# Antibody variants against an EthD domain-containing protein

The target is a bacterial EthD domain-containing protein: MEYYYKVKWGQQDEFIALYKKNHHPLLKVLVDAGYALSVHAAYPILHLPESARWDYRVTVVFRDAAIALSEPPPEWERARERLYPDQERFKQEEQRRFELLEAHWDVAVSDLDLD

The starting antibody Fv, numbered sequentially along each chain: VH: EVQLVESGGGLVQPGGSLRLSCAASGFPFEPFTMNWVRQAPGKGLEWVGEIKSEFNDYTTHYAESVKGRFTISRDDSKNSLYLQMNSLKTEDTAVYYCARIPKFAPLVSSELLGPEPWGQGTTVTVSS VL: DIVMTQTPLSLSVTPGQPASISCKSSQSLLSEEVKNLLNWVLQKPGQSPQRLIYEASNRDSGVPDRFSGSGSGTDFTLKISRVEAEDVGVYYCMQTKGPVTFGQGTKLEIK

In silico complex, binder last:
Amino acid sequence: MEYYYKVKWGQQDEFIALYKKNHHPLLKVLVDAGYALSVHAAYPILHLPESARWDYRVTVVFRDAAIALSEPPPEWERARERLYPDQERFKQEEQRRFELLEAHWDVAVSDLDLD
Amino acid sequence: EVQLVESGGGLVQPGGSLRLSCAASGFPFEPFTMNWVRQAPGKGLEWVGEIKSEFNDYTTHYAESVKGRFTISRDDSKNSLYLQMNSLKTEDTAVYYCARIPKFAPLVSSELLGPEPWGQGTTVTVSS
Amino acid sequence: DIVMTQTPLSLSVTPGQPASISCKSSQSLLSEEVKNLLNWVLQKPGQSPQRLIYEASNRDSGVPDRFSGSGSGTDFTLKISRVEAEDVGVYYCMQTKGPVTFGQGTKLEIK
Repeated sequence: MEYYYKVKWGQQDEFIALYKKNHHPLLKVLVDAGYALSVHAAYPILHLPESARWDYRVTVVFRDAAIALSEPPPEWERARERLYPDQERFKQEEQRRFELLEAHWDVAVSDLDLD
Repeated sequence: EVQLVESGGGLVQPGGSLRLSCAASGFPFEPFTMNWVRQAPGKGLEWVGEIKSEFNDYTTHYAESVKGRFTISRDDSKNSLYLQMNSLKTEDTAVYYCARIPKFAPLVSSELLGPEPWGQGTTVTVSS
Repeated sequence: DIVMTQTPLSLSVTPGQPASISCKSSQSLLSEEVKNLLNWVLQKPGQSPQRLIYEASNRDSGVPDRFSGSGSGTDFTLKISRVEAEDVGVYYCMQTKGPVTFGQGTKLEIK
């Protein structure tokens, strides 16, 4: 899965700080539990035309593509409650993180064997 | 094409049993929570229950009105959903739909989940 | 269980006129991902239910843009800007935050 984030002008630093605080630790739980193999974040080093602009791309490699389509495994919910005991603050900060986006889209991909 | 097809409806006496089936095609069946929804004649939609995916241990939940009498199961190798109905009552008379109703999915945009398929329904009549 | 309350339960509308349906939930439908888990479903006469709107305001593919959803938290509205004859049926709001529950339905008829 590739997750693309187009952030509103001038708000990239706040967006990525909230992402690192409130979302990335939950993705890491999926890696530690073996549902995902890797999580990697990237940003463009060259300018993109505005119609094609994205500011951050996160790539998650799942053990099974069906995992990404399912309801979250129990490890996710347990980790969310443990890591974020103030659930109202967590929801407010996640609401803020999404408000900082101009656009967000996901691309489901599979490996192409070139041999 | 995305399709859900129910079968197994019919006429049954109170206290009887009936098993409904739902065959799925045109989408990956395994990861999705599957639902049964019913509609009594002239009434609104009533949720009956759900069965979650293998990744949620096939956990089931039921409406209070059917708990203890109905059992939902699935066979992912056959892309099939089942409803076992025991101790049937006249109040269970309805059209029964199977449905893929998307739930909370933190890892994928709702656009990627595609349309929400409902079957055509199968009629169950419980009458003496 | 989350109780869903629709108003009105019945509408009779002249073709080309607007229609509005309200749905209120007994609890906030806002998810941990800050999405309103509220759907609008249409059951046309003699047909299976079909989803029109997901996440309160997003139209499904093929749904005309005369349909619009709005609202957040506990208060939601479906609007039809210009009712057509093909819009006849029963409209349900449906929540997916908890065990699925439906509103009572709103029957839309043409005068």

Every structure and binding outcome here is a computer prediction, and none is measured.

## The heavy-chain loops

Q: Does heavy-chain F32->Y reduce predicted binding to the target?

A: No, predicted binding holds. In CDR-H1, phenylalanine rests against target L69, whereas tyrosine, the same ring with a hydroxyl, only grazes it. That contact seems to contribute little. The starting design remains the running best.

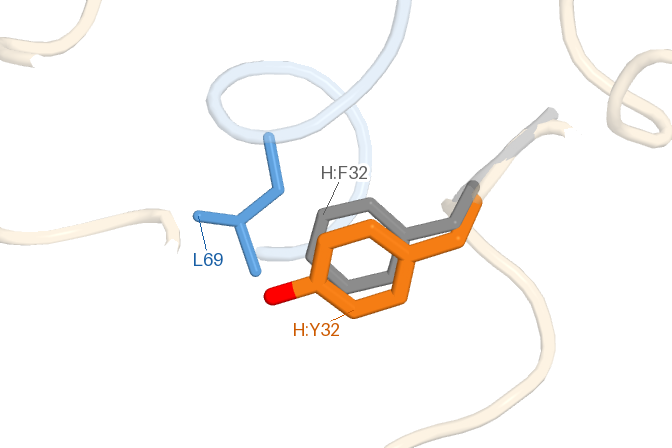
Heavy-chain F32->Y beside target L69, with the old side chain in gray, the new one in orange and the target in blue. In every panel, a dashed line is a polar contact in that particular model; the text counts only contacts that most of the models share.

Q: Should the heavy-chain L107->Q variant bind worse than the running best?

A: Yes, it is predicted to bind worse, and it is dropped. This CDR-H3 leucine sits among target L30, F62 and W76 while its backbone hydrogen-bonds to target Y3. Glutamine cannot be placed reliably, so its contacts are unknown, but a polar amide probably suits this hydrophobic pocket poorly.

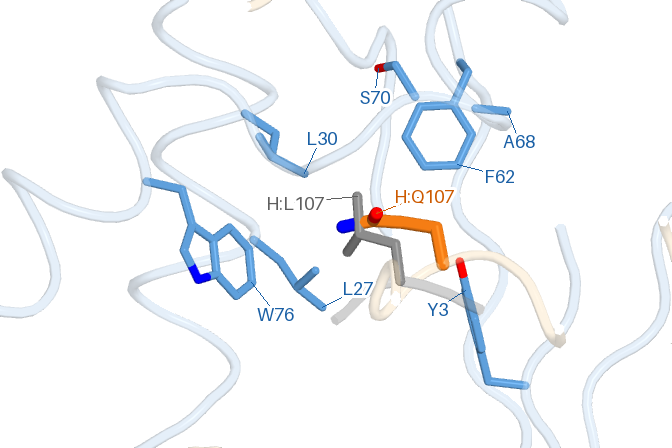
Heavy-chain L107->Q among target Y3, L30, F62 and W76.

Q: Is heavy-chain A105->S an upgrade?

A: Yes, a predicted upgrade, and it becomes the running best. The CDR-H3 alanine brushes target S70, and serine brushes both S70 and P72. Serine adds a hydroxyl with little bulk, but these faint contacts do not explain the gain.

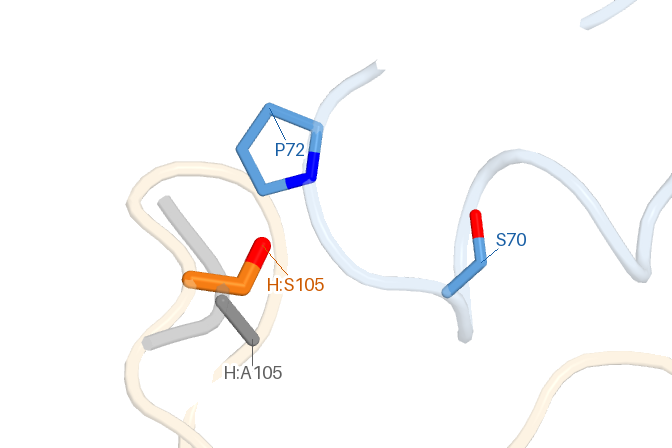
Heavy-chain A105->S near target S70 and P72.

Q: What's the verdict on heavy-chain P31->A/L107->F?

A: Neutral: computed binding is about the same, and neither mutation is kept. In CDR-H1, alanine retains proline's contacts with target A66 and L69 but loses S70. Phenylalanine preserves leucine's contacts and also reaches target A68, P72 and P73. The pocket appears to accept a larger hydrophobic group, though the two mutations could be offsetting each other.

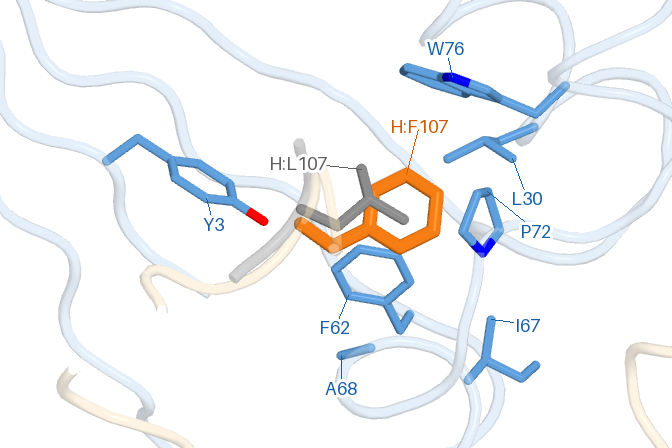
Heavy-chain L107->F among target Y3, L30, F62, A68, P72 and W76.

Q: What does heavy-chain T33->K do to affinity for the target?

A: It lowers predicted affinity sharply, so threonine stays. This CDR-H1 residue hydrogen-bonds to target E71, and lysine forms a salt bridge there instead. Opposite charges look attractive, but heavy-chain K52 already pairs with that glutamate in the starting design. A second long, positive side chain may crowd the site or cost too much to strip of water.

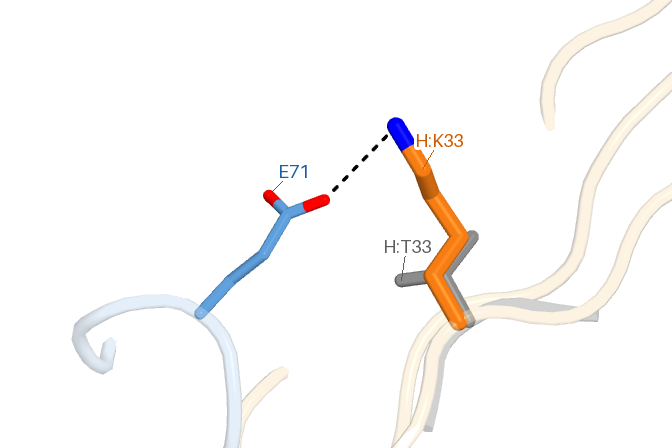
Heavy-chain T33->K beside target E71.

Q: Is heavy-chain K103->R something we would regret ordering?

A: Not really, since modelled binding is essentially unchanged. Lysine and arginine at this CDR-H3 position both lie against target E71, as suits an exchange of long, positive side chains. Heavy-chain L112 gains a contact with target M1 without evident benefit, and the running best stands.

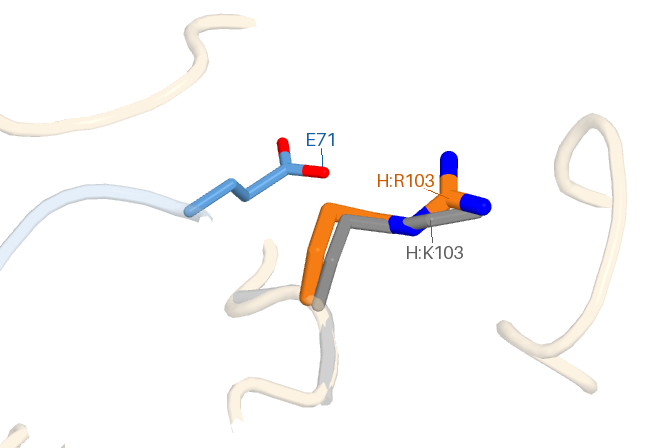
Heavy-chain K103->R next to target E71.

Q: With heavy-chain S105 now in place, does heavy-chain F32->Y reduce predicted binding?

A: No, it holds again in the prediction. As before, tyrosine loosens the contact that phenylalanine makes with target L69, which supports reading that contact as a minor one. The running best keeps phenylalanine.

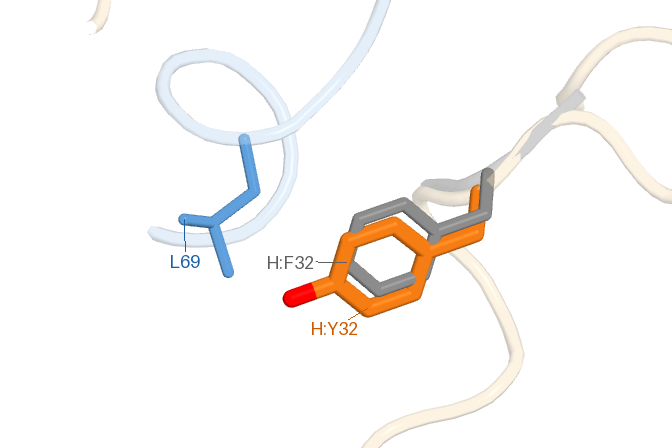
Heavy-chain F32->Y alongside target L69.

Q: Should we expect heavy-chain V108->Y to bind worse than the running best?

A: Yes, it is computed to bind worse and is set aside. The CDR-H3 valine touches target M1. Tyrosine instead meets target A68 and L69 and hydrogen-bonds to the L69 backbone. New contacts need not be a net gain, and fitting the large ring beside heavy-chain L107 may strain the loop.

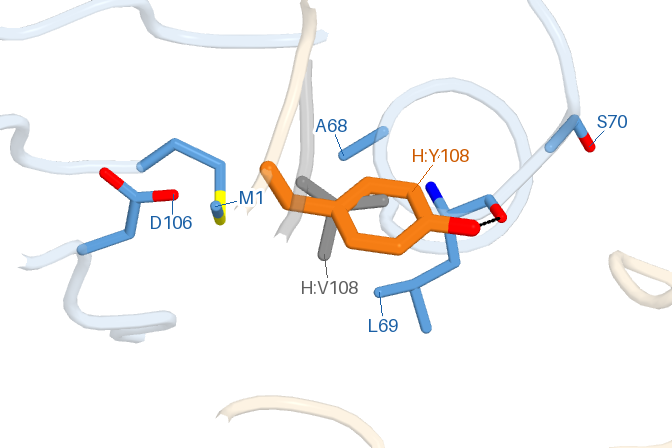
Heavy-chain V108->Y with target M1, A68 and L69.

Q: Is heavy-chain S53->F an upgrade?

A: No, a predicted downgrade, so serine stays. The CDR-H2 serine only skims target S70, while phenylalanine settles on target A66. Heavy-chain F55 shifts off A66 to reach target Y35 and P73, and heavy-chain N56 loses its hydrogen bond to the target E71 backbone. Although heavy-chain L112 picks up target M1, the added bulk seems to cost more by displacing its neighbours.

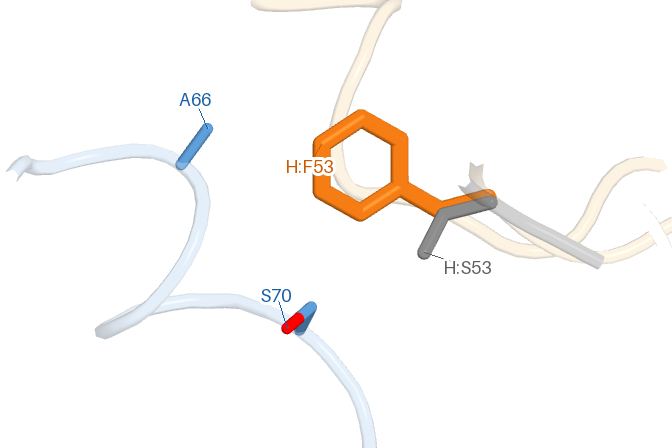
Heavy-chain S53->F near target A66 and S70.

Q: What's the verdict on heavy-chain F55->V/K103->Y?

A: Favourable: predicted binding improves, and both mutations enter the running best. In CDR-H2, phenylalanine contacts target A66 and I67, while the smaller valine fits against I67, S70 and P73. In CDR-H3, tyrosine keeps lysine's contact with target E71, adds S70 and hydrogen-bonds to the L69 backbone. A ring with a hydroxyl can supply both packing and a polar bond along this stretch, but neither mutation is tested alone, so the credit cannot be divided.

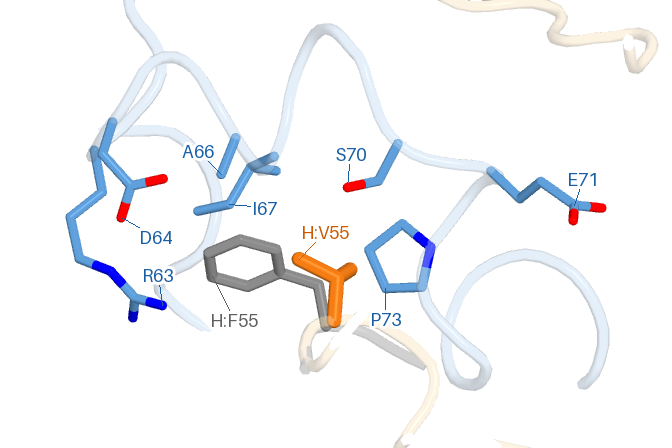
Heavy-chain F55->V with target A66, I67, S70 and P73.

## The light-chain loops and the CDR-H3 pocket

Q: What does light-chain K97->Y do to affinity for the target?

A: It raises predicted affinity and is carried forward. The CDR-L3 lysine has no stable target contact, whereas tyrosine hydrogen-bonds to target K91. The backbones of light-chain L30 and S31 also gain hydrogen bonds to target K91 and Q95, respectively, though heavy-chain S109 loses one to target D106. Replacing a positive charge near a target lysine with a hydrogen-bond partner plausibly lets the light chain settle closer.

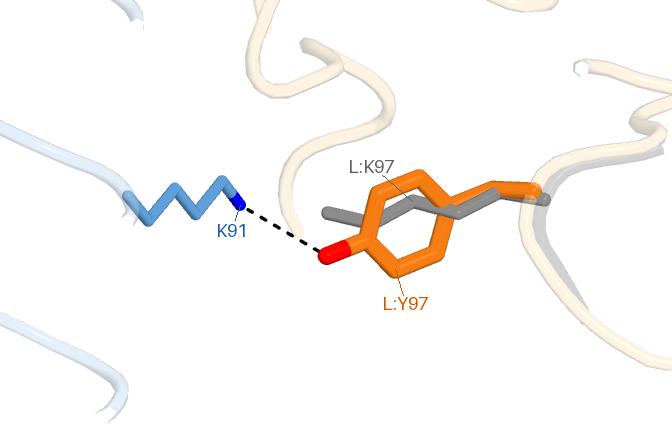
Light-chain K97->Y beside target K91.

Q: Would we regret ordering heavy-chain P106->L/L107->F?

A: Probably, because modelled binding gets worse, and the pair is dropped. Leucine touches target P72 and W76 just as proline does, and phenylalanine again extends to target A68, P72 and P73. Heavy-chain V108 gains target A68 and light-chain E32 gains target F90, while heavy-chain L112 loses target M1. The contacts offer no clear explanation. Losing proline's rigidity may matter, but that mutation is not isolated.

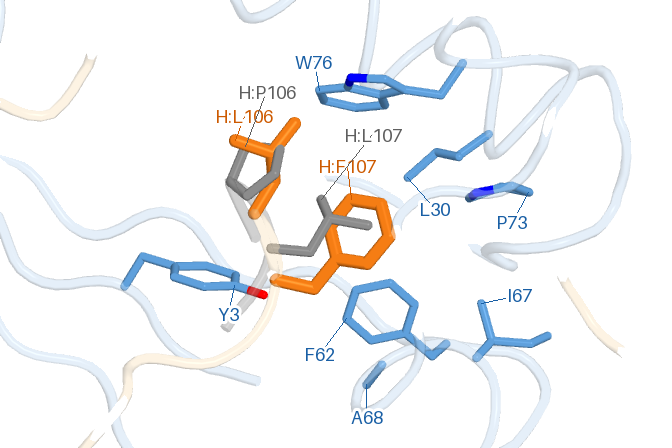
Heavy-chain P106->L/L107->F among target Y3, L30, F62, P73 and W76.

Q: Does light-chain E32->Y reduce predicted binding?

A: No, predicted binding holds, and the running best is unchanged. Both residues at this CDR-L1 position make a backbone-to-backbone hydrogen bond with target Q95. Tyrosine also leans on target F90 and K91, to no net advantage. Glutamate's negative charge therefore seems replaceable.

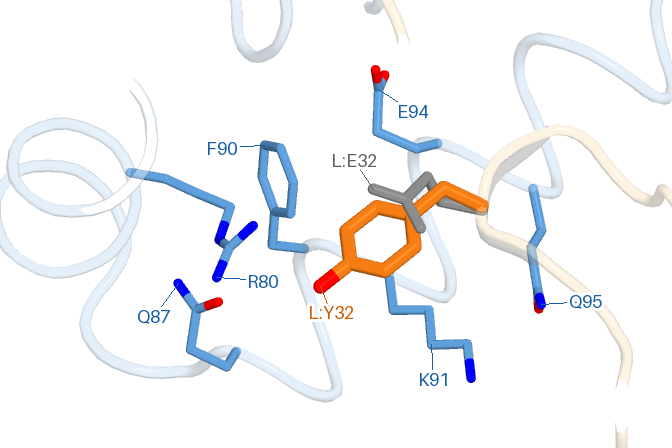
Light-chain E32->Y near target F90, K91 and Q95.

Q: Should the light-chain E32->K variant bind worse than the running best?

A: Yes, it is predicted to bind far worse and is discarded. Lysine keeps the backbone bond to target Q95 and adds contacts with target F90, K91 and E94. However, light-chain L30 loses its backbone bond to target K91, and heavy-chain L112 leaves target M1. Since neutral tyrosine is tolerated, the likely trouble is a positive charge beside target K91, even with E94 nearby.

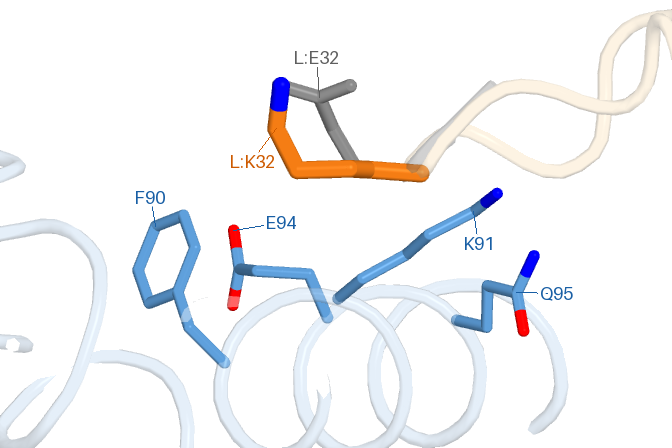
Light-chain E32->K with target F90, K91, E94 and Q95.

## CDR-H1, CDR-H3 and CDR-L1

Q: Is heavy-chain T33->A an upgrade?

A: No, a computed downgrade, and threonine is retained. Alanine has no hydroxyl to bond with target E71 and makes no lasting target contact. Taken with the lysine variant, this suggests that the position calls for a compact hydrogen-bond donor.

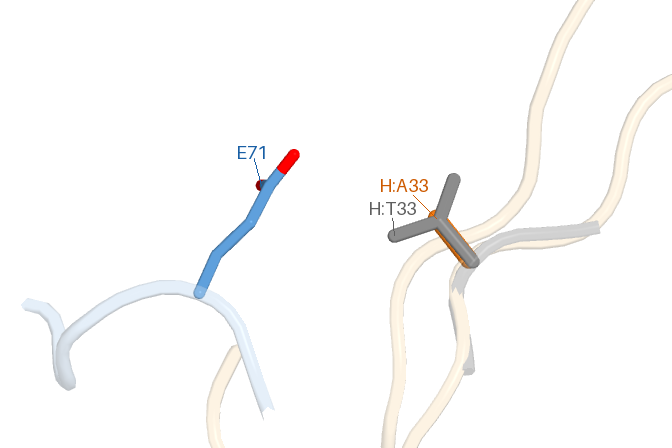
Heavy-chain T33->A beside target E71.

Q: What's the verdict on heavy-chain T33->S/light-chain L30->Y?

A: Unfavourable, with weaker predicted binding, so neither is kept. Serine preserves the hydrogen bond to target E71. In CDR-L1, tyrosine keeps leucine's backbone bond to target K91 and adds contact with target Q95, while light-chain V34 gains target F98. The contacts do not account for the decline, which could come from threonine's missing methyl group, tyrosine's bulk or both.

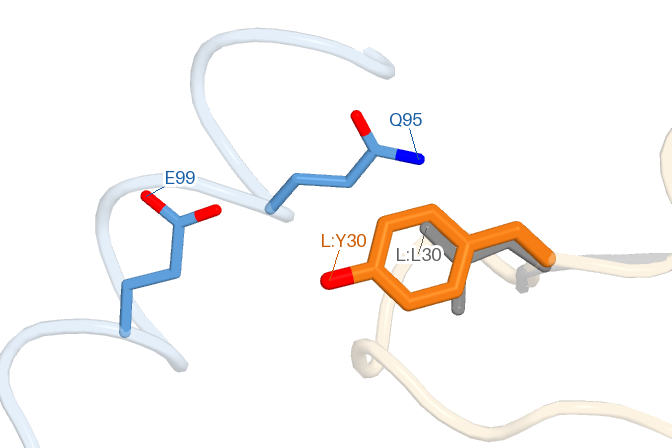
Light-chain L30->Y near target Q95 and E99.

Q: What does heavy-chain L107->F/light-chain S31->F do to affinity for the target?

A: It lowers predicted affinity greatly, and the running best stands. Heavy-chain F107 makes the same expanded pocket contacts as before. Light-chain F31 loses serine's backbone bond to target Q95 and finds no stable contact, and its neighbours L30 and E32 lose their backbone bonds to target K91 and Q95.

Light-chain E32 instead forms a salt bridge with target R80, and light-chain E33 meets target K91. Heavy-chain V108 gains target A68, while heavy-chain L112 loses target M1. A rearranged CDR-L1 is the likely cause, although the pairing prevents firm blame on either mutation.

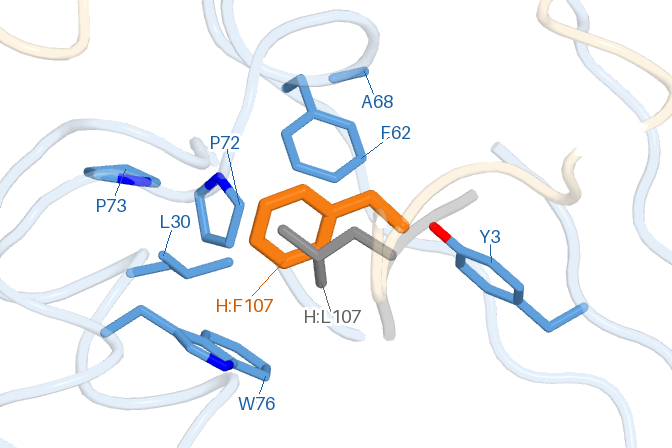
Heavy-chain L107->F surrounded by target Y3, L30, F62, A68, P72, P73 and W76.

## The whole interface

The best design overall carries heavy-chain F55->V/K103->Y/A105->S and light-chain K97->Y, and it is predicted to bind far better than the start.

Its sequence: VH: EVQLVESGGGLVQPGGSLRLSCAASGFPFEPFTMNWVRQAPGKGLEWVGEIKSEVNDYTTHYAESVKGRFTISRDDSKNSLYLQMNSLKTEDTAVYYCARIPYFSPLVSSELLGPEPWGQGTTVTVSS VL: DIVMTQTPLSLSVTPGQPASISCKSSQSLLSEEVKNLLNWVLQKPGQSPQRLIYEASNRDSGVPDRFSGSGSGTDFTLKISRVEAEDVGVYYCMQTYGPVTFGQGTKLEIK

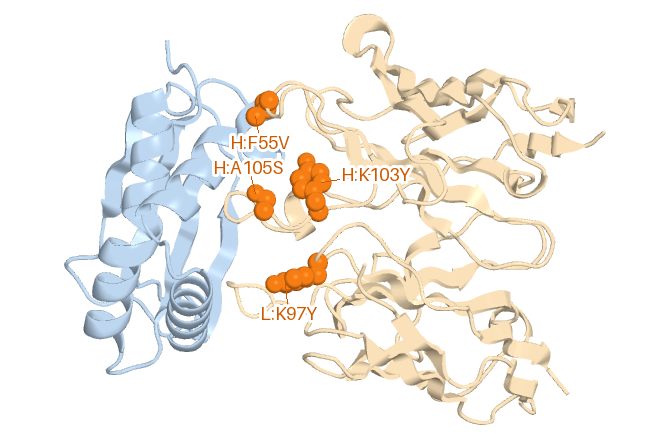
The final complex, with the target in pale blue, the binder in pale orange and the side chains that differ from the start as orange spheres.

The predictions favour a hydrophobic side chain at heavy-chain position 107, in the pocket formed by target L30, F62 and W76. Leucine suffices, flanked by heavy-chain P106 and V108, and serine is preferred to alanine at heavy-chain position 105.

Around target E71, they favour a compact hydrogen-bond donor at heavy-chain T33, alongside the salt bridge from heavy-chain K52 and hydrogen bonds from heavy-chain N56. The adjoining target surface suits a small heavy-chain S53 and the heavy-chain V55 and Y103 pair. At target K91 and Q95, they favour a neutral hydrogen-bond partner at light-chain Y97 and intact backbone bonds from light-chain L30, S31 and E32.

They argue against glutamine in the hydrophobic pocket, lysine or alanine at heavy-chain position 33, and lysine at light-chain position 32. Large rings are also disfavoured at heavy-chain positions 53 and 108, and probably at light-chain position 31, where extra bulk appears to disturb loops that already fit the target.